Side-chain replacements in a nanobody against a DRBM domain-containing protein

The target is a DRBM domain-containing protein from an Acidobacteriota bacterium, possibly just one domain of it: MKMSKVFADFKRINTQCELRRTLEFMIGKTTYRVEVLYCYSNPKSPWSAQAYSESHNAWKCVSNFPWVGERNEEAAIRAALSFLEDLGARRLHRLVA

The starting binder is a 125-residue nanobody: QVQLQESGGGLVQPGGSLRLSCAASGLILKHYLVGWFRQAPGKEREFVAMIRAADGSTDYADSVKGRFTISRDNGKNTVYLQMDSLKPEDTAVYYCAAGNFPFLDFSDERAYGSWGQGTQVTVSS

Co-folded model of the target and the binder:
């Protein structure tokens, strides 16, 4: 088992999360990469996701991505896609200050 | 600017009911874990209830299970706490919070990054 760079800032809390899947989606003209994580430190809600967008041949973290725990993998994926769809529709730019 | 605003608190007799509301601006609540916490005089703030972002599943503190119900209305960007069969020990300031730290348990207040100012609930003894 290994710690990913995604969770380096959380080492001080003694938290471990594993990358379980990487998914890619195109929403509008933007390709997103969603990393599905399992966090052992949160056993009641261990599934979460982080997202990256492709820009200029590089992957950048999606700003203000809601990194929250869910009960199962499908819920984490659905939460990520729901946010990315709202972001692609530009509604989040007006609502998230 | 993110703001969470609680409302619906007040004075009620034992056995009575209240419905608290938490309305949000600056974030869309359906994307976040939302919780209610409470703090009685002289005590530490404690977890009450939460609702998960994606599947809307809920969890409750043992002391309120069966009496309180958390729900949400995504169209109004609002989360509710229905409190039935109220007891004097439910007297507290109730806080709404929205979280984004999946490495912490939902009952840990540090999992929540945005907080309301609280609403007072008083159950006469």

Numbering runs sequentially along each chain rather than by an antibody scheme. Every structure and binding effect here is computed from modelled interfaces, not measured.

The target site includes a helical face from A75 to R90, strand residues C17, C39 and S48, and loops at S41 to S45 and N64 to R71. The binder's CDR1 meets P66 and the helix, where its K30 forms a salt bridge with target D86. CDR2 lies around target E70 and R71, and CDR3 reaches between the two loops. Each design is compared with the best so far, the parent sequence.

The first design is H31N, in CDR1. The binder's histidine rests against target P66, S82 and F83 and hydrogen-bonds to D86. The mutant looks like a step backward in predicted binding. Asparagine keeps only the F83 contact, probably because its small amide cannot both cover this patch and reach the aspartate.

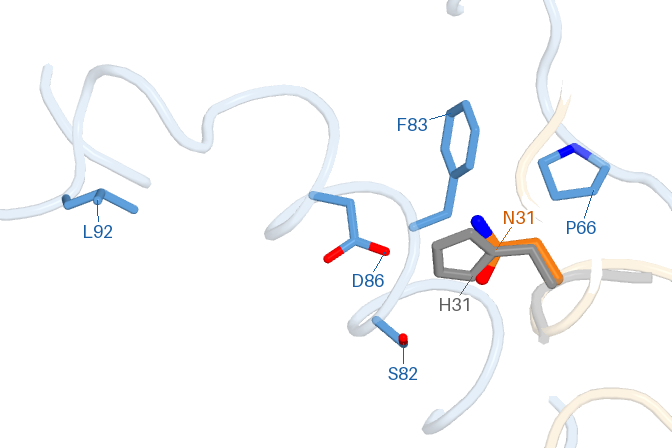
H31N near target P66, S82, F83 and D86, with the old side chain gray, the new one orange and target residues blue. Only one of the repeated predictions is pictured each time, with dashes for its possible hydrogen bonds; the text counts only contacts that most of the models share.

F103T replaces a CDR3 ring that touches target F10, at a position whose backbone hydrogen-bonds to S41. The computed verdict is reduced binding. Threonine keeps the backbone bond but trades F10 for C17, and CDR2 loses some packing against target A79 and R71. A small polar group is likely a poor substitute for the aromatic surface.

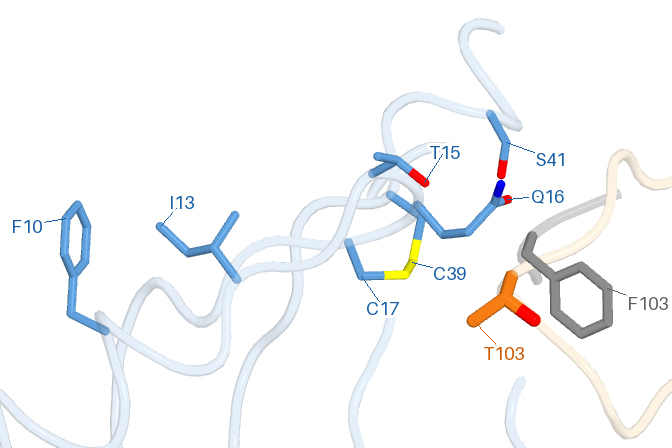
F103T with target F10, C17, C39 and S41.

L27D changes a CDR1 leucine that has no consistent contact with the target. It renders the binder far less potent in the prediction. The variant cannot be placed reliably, and the contacts do not explain why. The leucine may support the shape of its own loop.

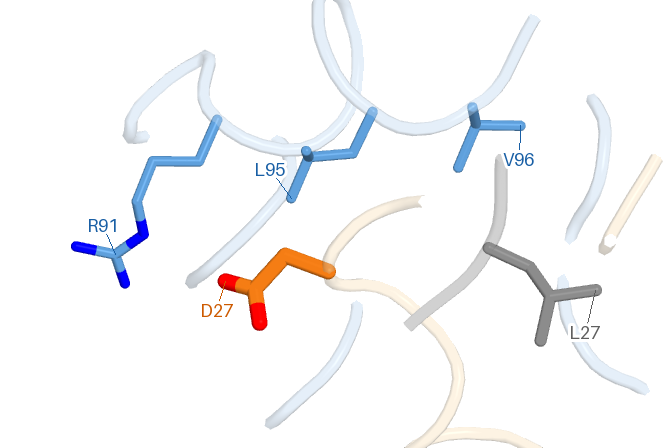
L27D laid onto the parent's pose, near target R91, L95 and V96.

Next come R52L and N100A together. In CDR2, R52 hydrogen-bonds to target S45 and the K44 backbone and lies against R71 despite their shared charge; in CDR3, N100 only grazes W67 and V68. Predicted binding worsens sharply, and no dependable complex emerges. Leucine cannot supply arginine's hydrogen bonds, a plausible cause, but the two replacements cannot be separated.

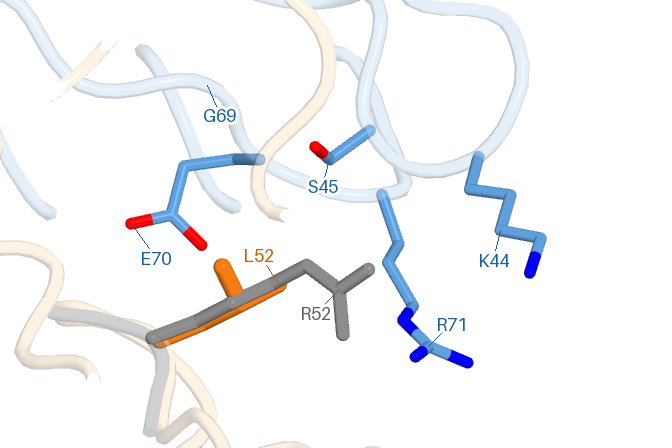
R52L with target K44, S45, E70 and R71.

S57H enlarges a CDR2 serine that sits against target R71 and hydrogen-bonds to it. Honestly, the modelled mutant looks like a long step backward. Its position on the target is uncertain, so I can only suggest that a ring crowds the arginine.

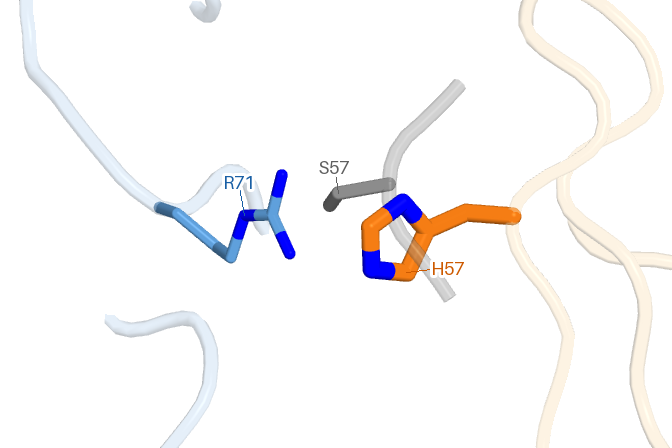
S57H beside target R71.

F103I returns to the binder's phenylalanine next to target F10. The verdict is weaker predicted binding. Isoleucine keeps the S41 backbone bond and meets R12, I13, Q16 and C17 instead of F10. Elsewhere, binder L33 picks up target V68 while binder A54 loses A79. Taken with threonine, this suggests that the position favors a broad ring, and hydrophobicity alone is not enough.

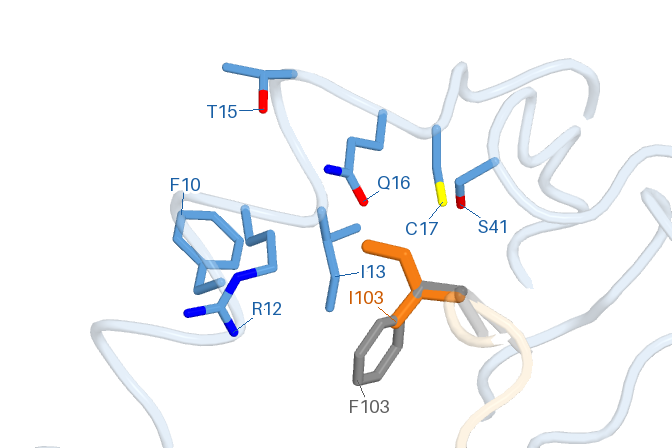
F103I with target F10, R12, I13, Q16, C17 and S41.

F101N and L104V alter two CDR3 residues that engage through their backbones, with target W67 and N42 respectively. The pair renders the binder more potent in the model, and both enter the parent sequence. V104 keeps the N42 bond, N101 only brushes W67, and binder S57 stops packing against R71. These contacts do not explain the gain, and neither replacement can claim it alone.

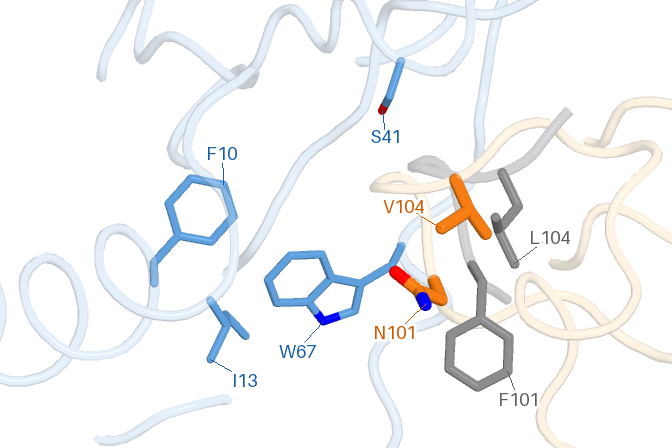
F101N and L104V with target F10, I13, S41 and W67.

F106Y adds a hydroxyl to a CDR3 residue that now lies against target K44 and S45, its backbone bonded to N42. Predicted binding improves, and the tyrosine is carried forward. It retains only the K44 contact in this model, so no new bond accounts for the result. A more polar ring may simply suit this polar loop.

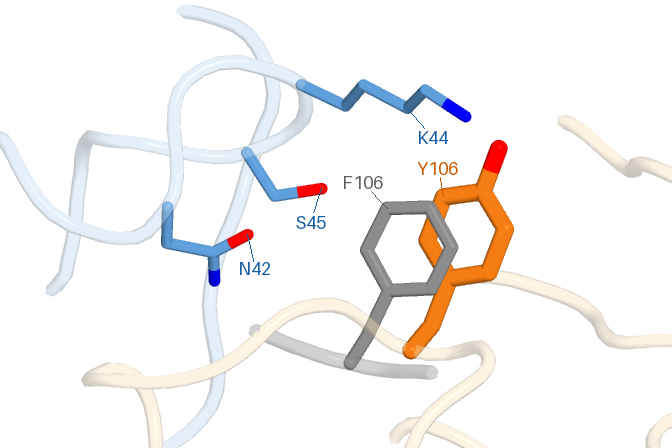
F106Y with target N42, K44 and S45.

D105P replaces a CDR3 aspartate at the fringe of target N42 and K44. The mutant looks much worse for computed binding. Proline skims S41, N42 and W67, and the interface rearranges. Binder L33 gains W67 and binder D59 pairs with K44, but the K30 salt bridge to D86 goes, as does a backbone bond to W67 that N101 makes in the current parent. Losing the charge or constraining the backbone could be responsible.

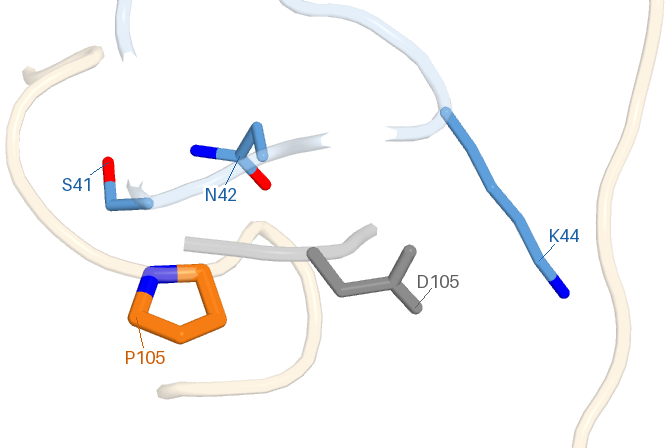
D105P with target S41, N42 and K44.

A54K lengthens a CDR2 alanine that nestles against target E70 and A75, with a backbone hydrogen bond to E70. The predicted verdict is greatly reduced binding, with no trustworthy placement of the binder. A positive charge near E70 sounds attractive, but the long chain probably disturbs a close fit.

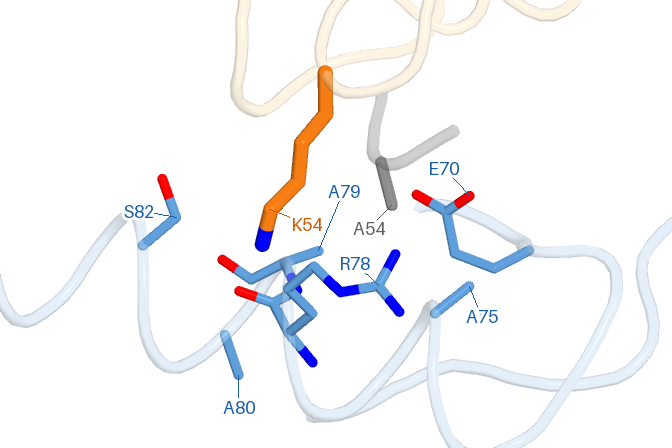
A54K laid onto the parent's pose, with target E70, A75, R78 and A79.

D55F and S57G both fall in CDR2. D55 forms a salt bridge with target R71 while sitting near the like-charged E70, and S57 now only grazes R71. Together they render the binder less potent in the calculation. F55 reaches A75 and R78, and G57 remains marginal. The new packing may not repay the lost salt bridge, though the glycine could also contribute.

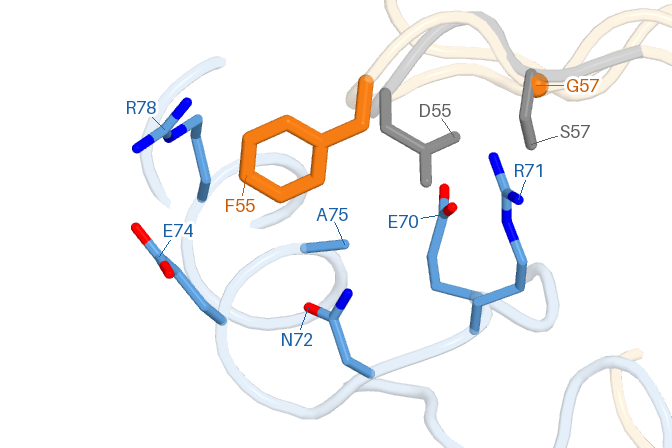
D55F and S57G with target E70, R71, A75 and R78.

N100P and D105N change CDR3 residues in slight contact with the target, the first at W67 and V68, the second at N42 and K44. Predicted binding drops steeply, and the model cannot settle on a complex. With so little direct contact at stake, a change in loop shape is my guess.

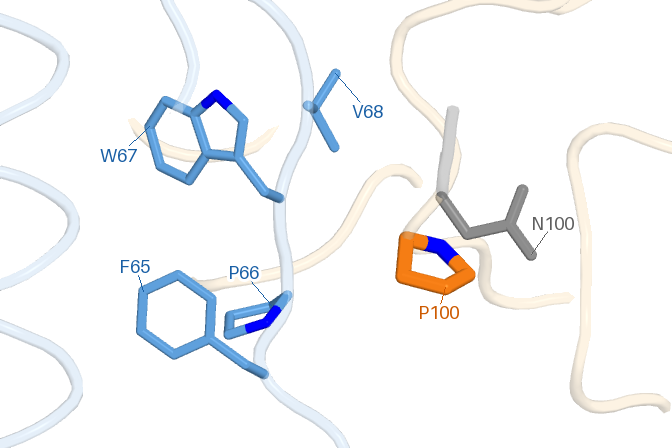
N100P with target F65, P66, W67 and V68.

L33P in CDR1 comes with P102F in CDR3. L33 touches target V68, while P102 lies against S48, W67 and V68 and makes a backbone bond to N42. This mutant looks like a setback for modelled binding. P33 keeps V68, and F102 adds C17 and C39 to the proline's contacts. Despite small gains elsewhere, binder H31 loses P66, and binder Y32 and N101 lose their bonds to the backbones of N64 and W67. Moving prolines in or out may shift both loops.

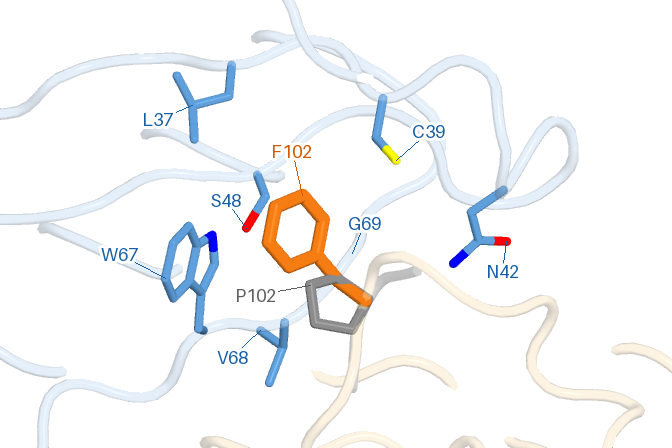
P102F with target C39, N42, S48, W67 and V68.

D105N now appears alone, neutralizing the aspartate near target N42 and K44. The computed verdict is reduced binding, even though asparagine gains a hydrogen bond to the S41 backbone. Since the two side chains are similar in size, the charge probably matters, perhaps through attraction to K44. The loss is milder than with N100P included, which implicates that proline too.

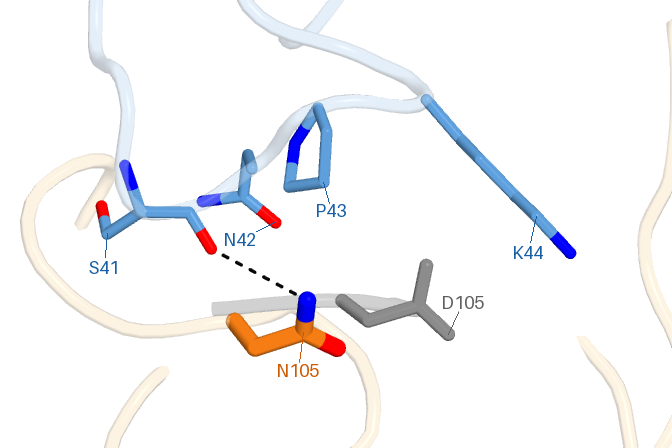
D105N with target S41, N42, P43 and K44.

H31R and D105E replace the histidine against target P66, S82, F83 and D86 and the aspartate near N42 and K44. They render the binder far less potent in the prediction, leaving its placement unresolved. Arginine could in principle pair with D86, and glutamate preserves the charge, so the extra length of either may be the trouble.

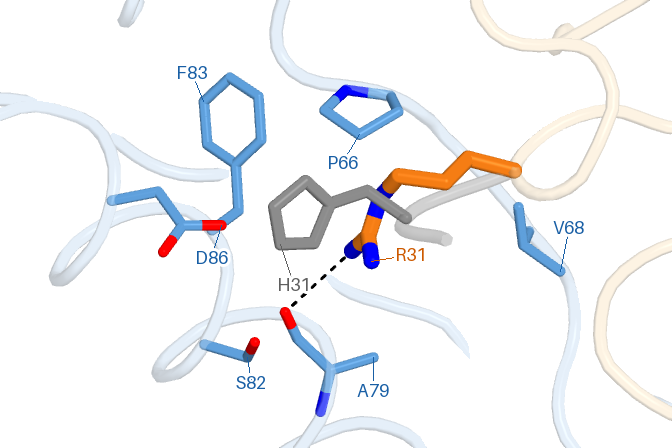
H31R with target P66, S82, F83 and D86.

L33H and D105G change the leucine on target V68 and that same peripheral aspartate. Modelled binding worsens greatly. H33 keeps V68 and adds a hydrogen bond to the G69 backbone, while G105 just skims N42. Binder R52 and Y106 both lose hold of target K44. That fits a role for D105 in organizing this corner, although the histidine's share is unknown.

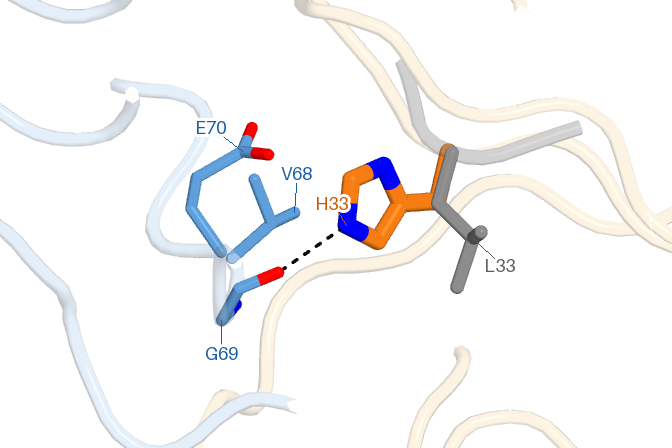
L33H with target V68, G69 and E70.

A54R revisits the alanine tucked against target E70 and A75. Honestly, the mutant looks like a step backward in predicted binding. Arginine does form a salt bridge with E70 and touches A79, but the backbone bond and A75 contact disappear. Binder R52 also turns toward G69 and E70, leaving K44 and R71. Arginine fares less badly than lysine, yet both suggest that a long side chain displaces CDR2.

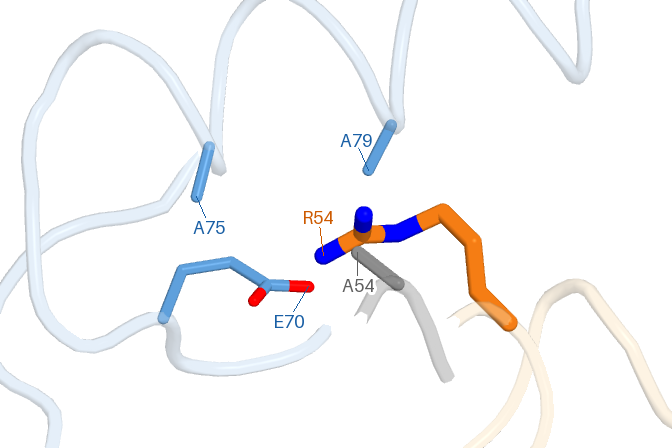
A54R with target E70, A75 and A79, the old binder laid onto the new pose.

G99F puts a ring on a CDR3 glycine that scarcely reaches target V68. The verdict is improved predicted binding, and the replacement is kept. F99 lies against W67 and V68, probably covering hydrophobic surface that glycine left open. Binder L33 shifts from V68 to G69, and binder R52 and A53 gain contact with E70, although the Y32 bond to N64 and the N101 bond to W67 are lost.

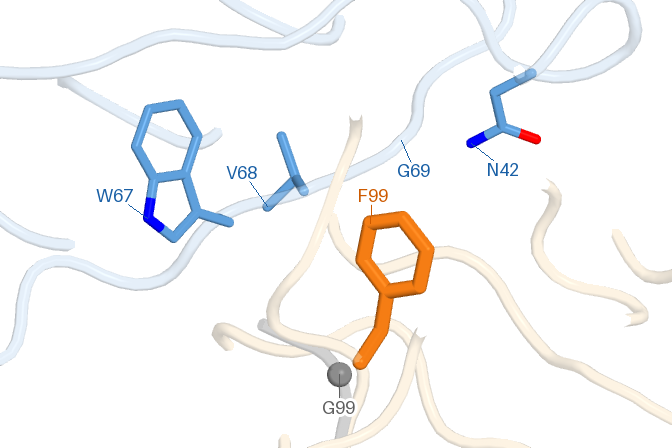
G99F with target N42, W67, V68 and G69.

The best design overall carries G99F, F101N, L104V and F106Y, all in CDR3. Its interface is modelled with confidence, and it is predicted to bind far better than the starting nanobody: QVQLQESGGGLVQPGGSLRLSCAASGLILKHYLVGWFRQAPGKEREFVAMIRAADGSTDYADSVKGRFTISRDNGKNTVYLQMDSLKPEDTAVYYCAAFNNPFVDYSDERAYGSWGQGTQVTVSS

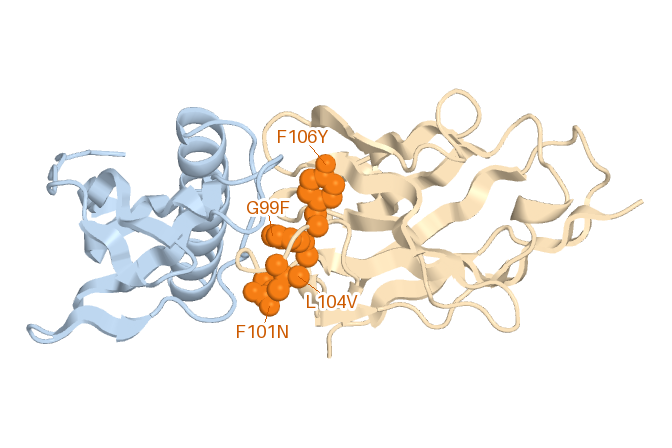
The final complex, with the target pale blue, the binder pale orange and side chains that differ from the start as orange spheres.

For this target, the predictions favor aromatic side chains in the binder's CDR3: phenylalanine at 99 on target W67 and V68, phenylalanine at 103, finally beside C17 and C39, and tyrosine at 106 along K44 and S45. Proline at 102 sits against C39, S48 and W67, and the smaller N101 and V104 are favored as a pair. In CDR1, the models retain lysine at 30 for target D86 and prefer histidine at 31 for both packing and hydrogen bonding. In CDR2, they keep arginine at 52 for the K44 and S45 loop, alanine at 54 against E70 and the helix, and aspartate at 55 and serine at 57 facing R71, though the evidence for 52 and 55 comes from paired replacements.

The predictions argue against long basic side chains at 54, a bulky ring at 57 and smaller, nonaromatic residues at 103. They also caution against treating L27, N100 or D105 as free positions merely because they make little contact, or counting a new bond as a gain without checking what it displaces.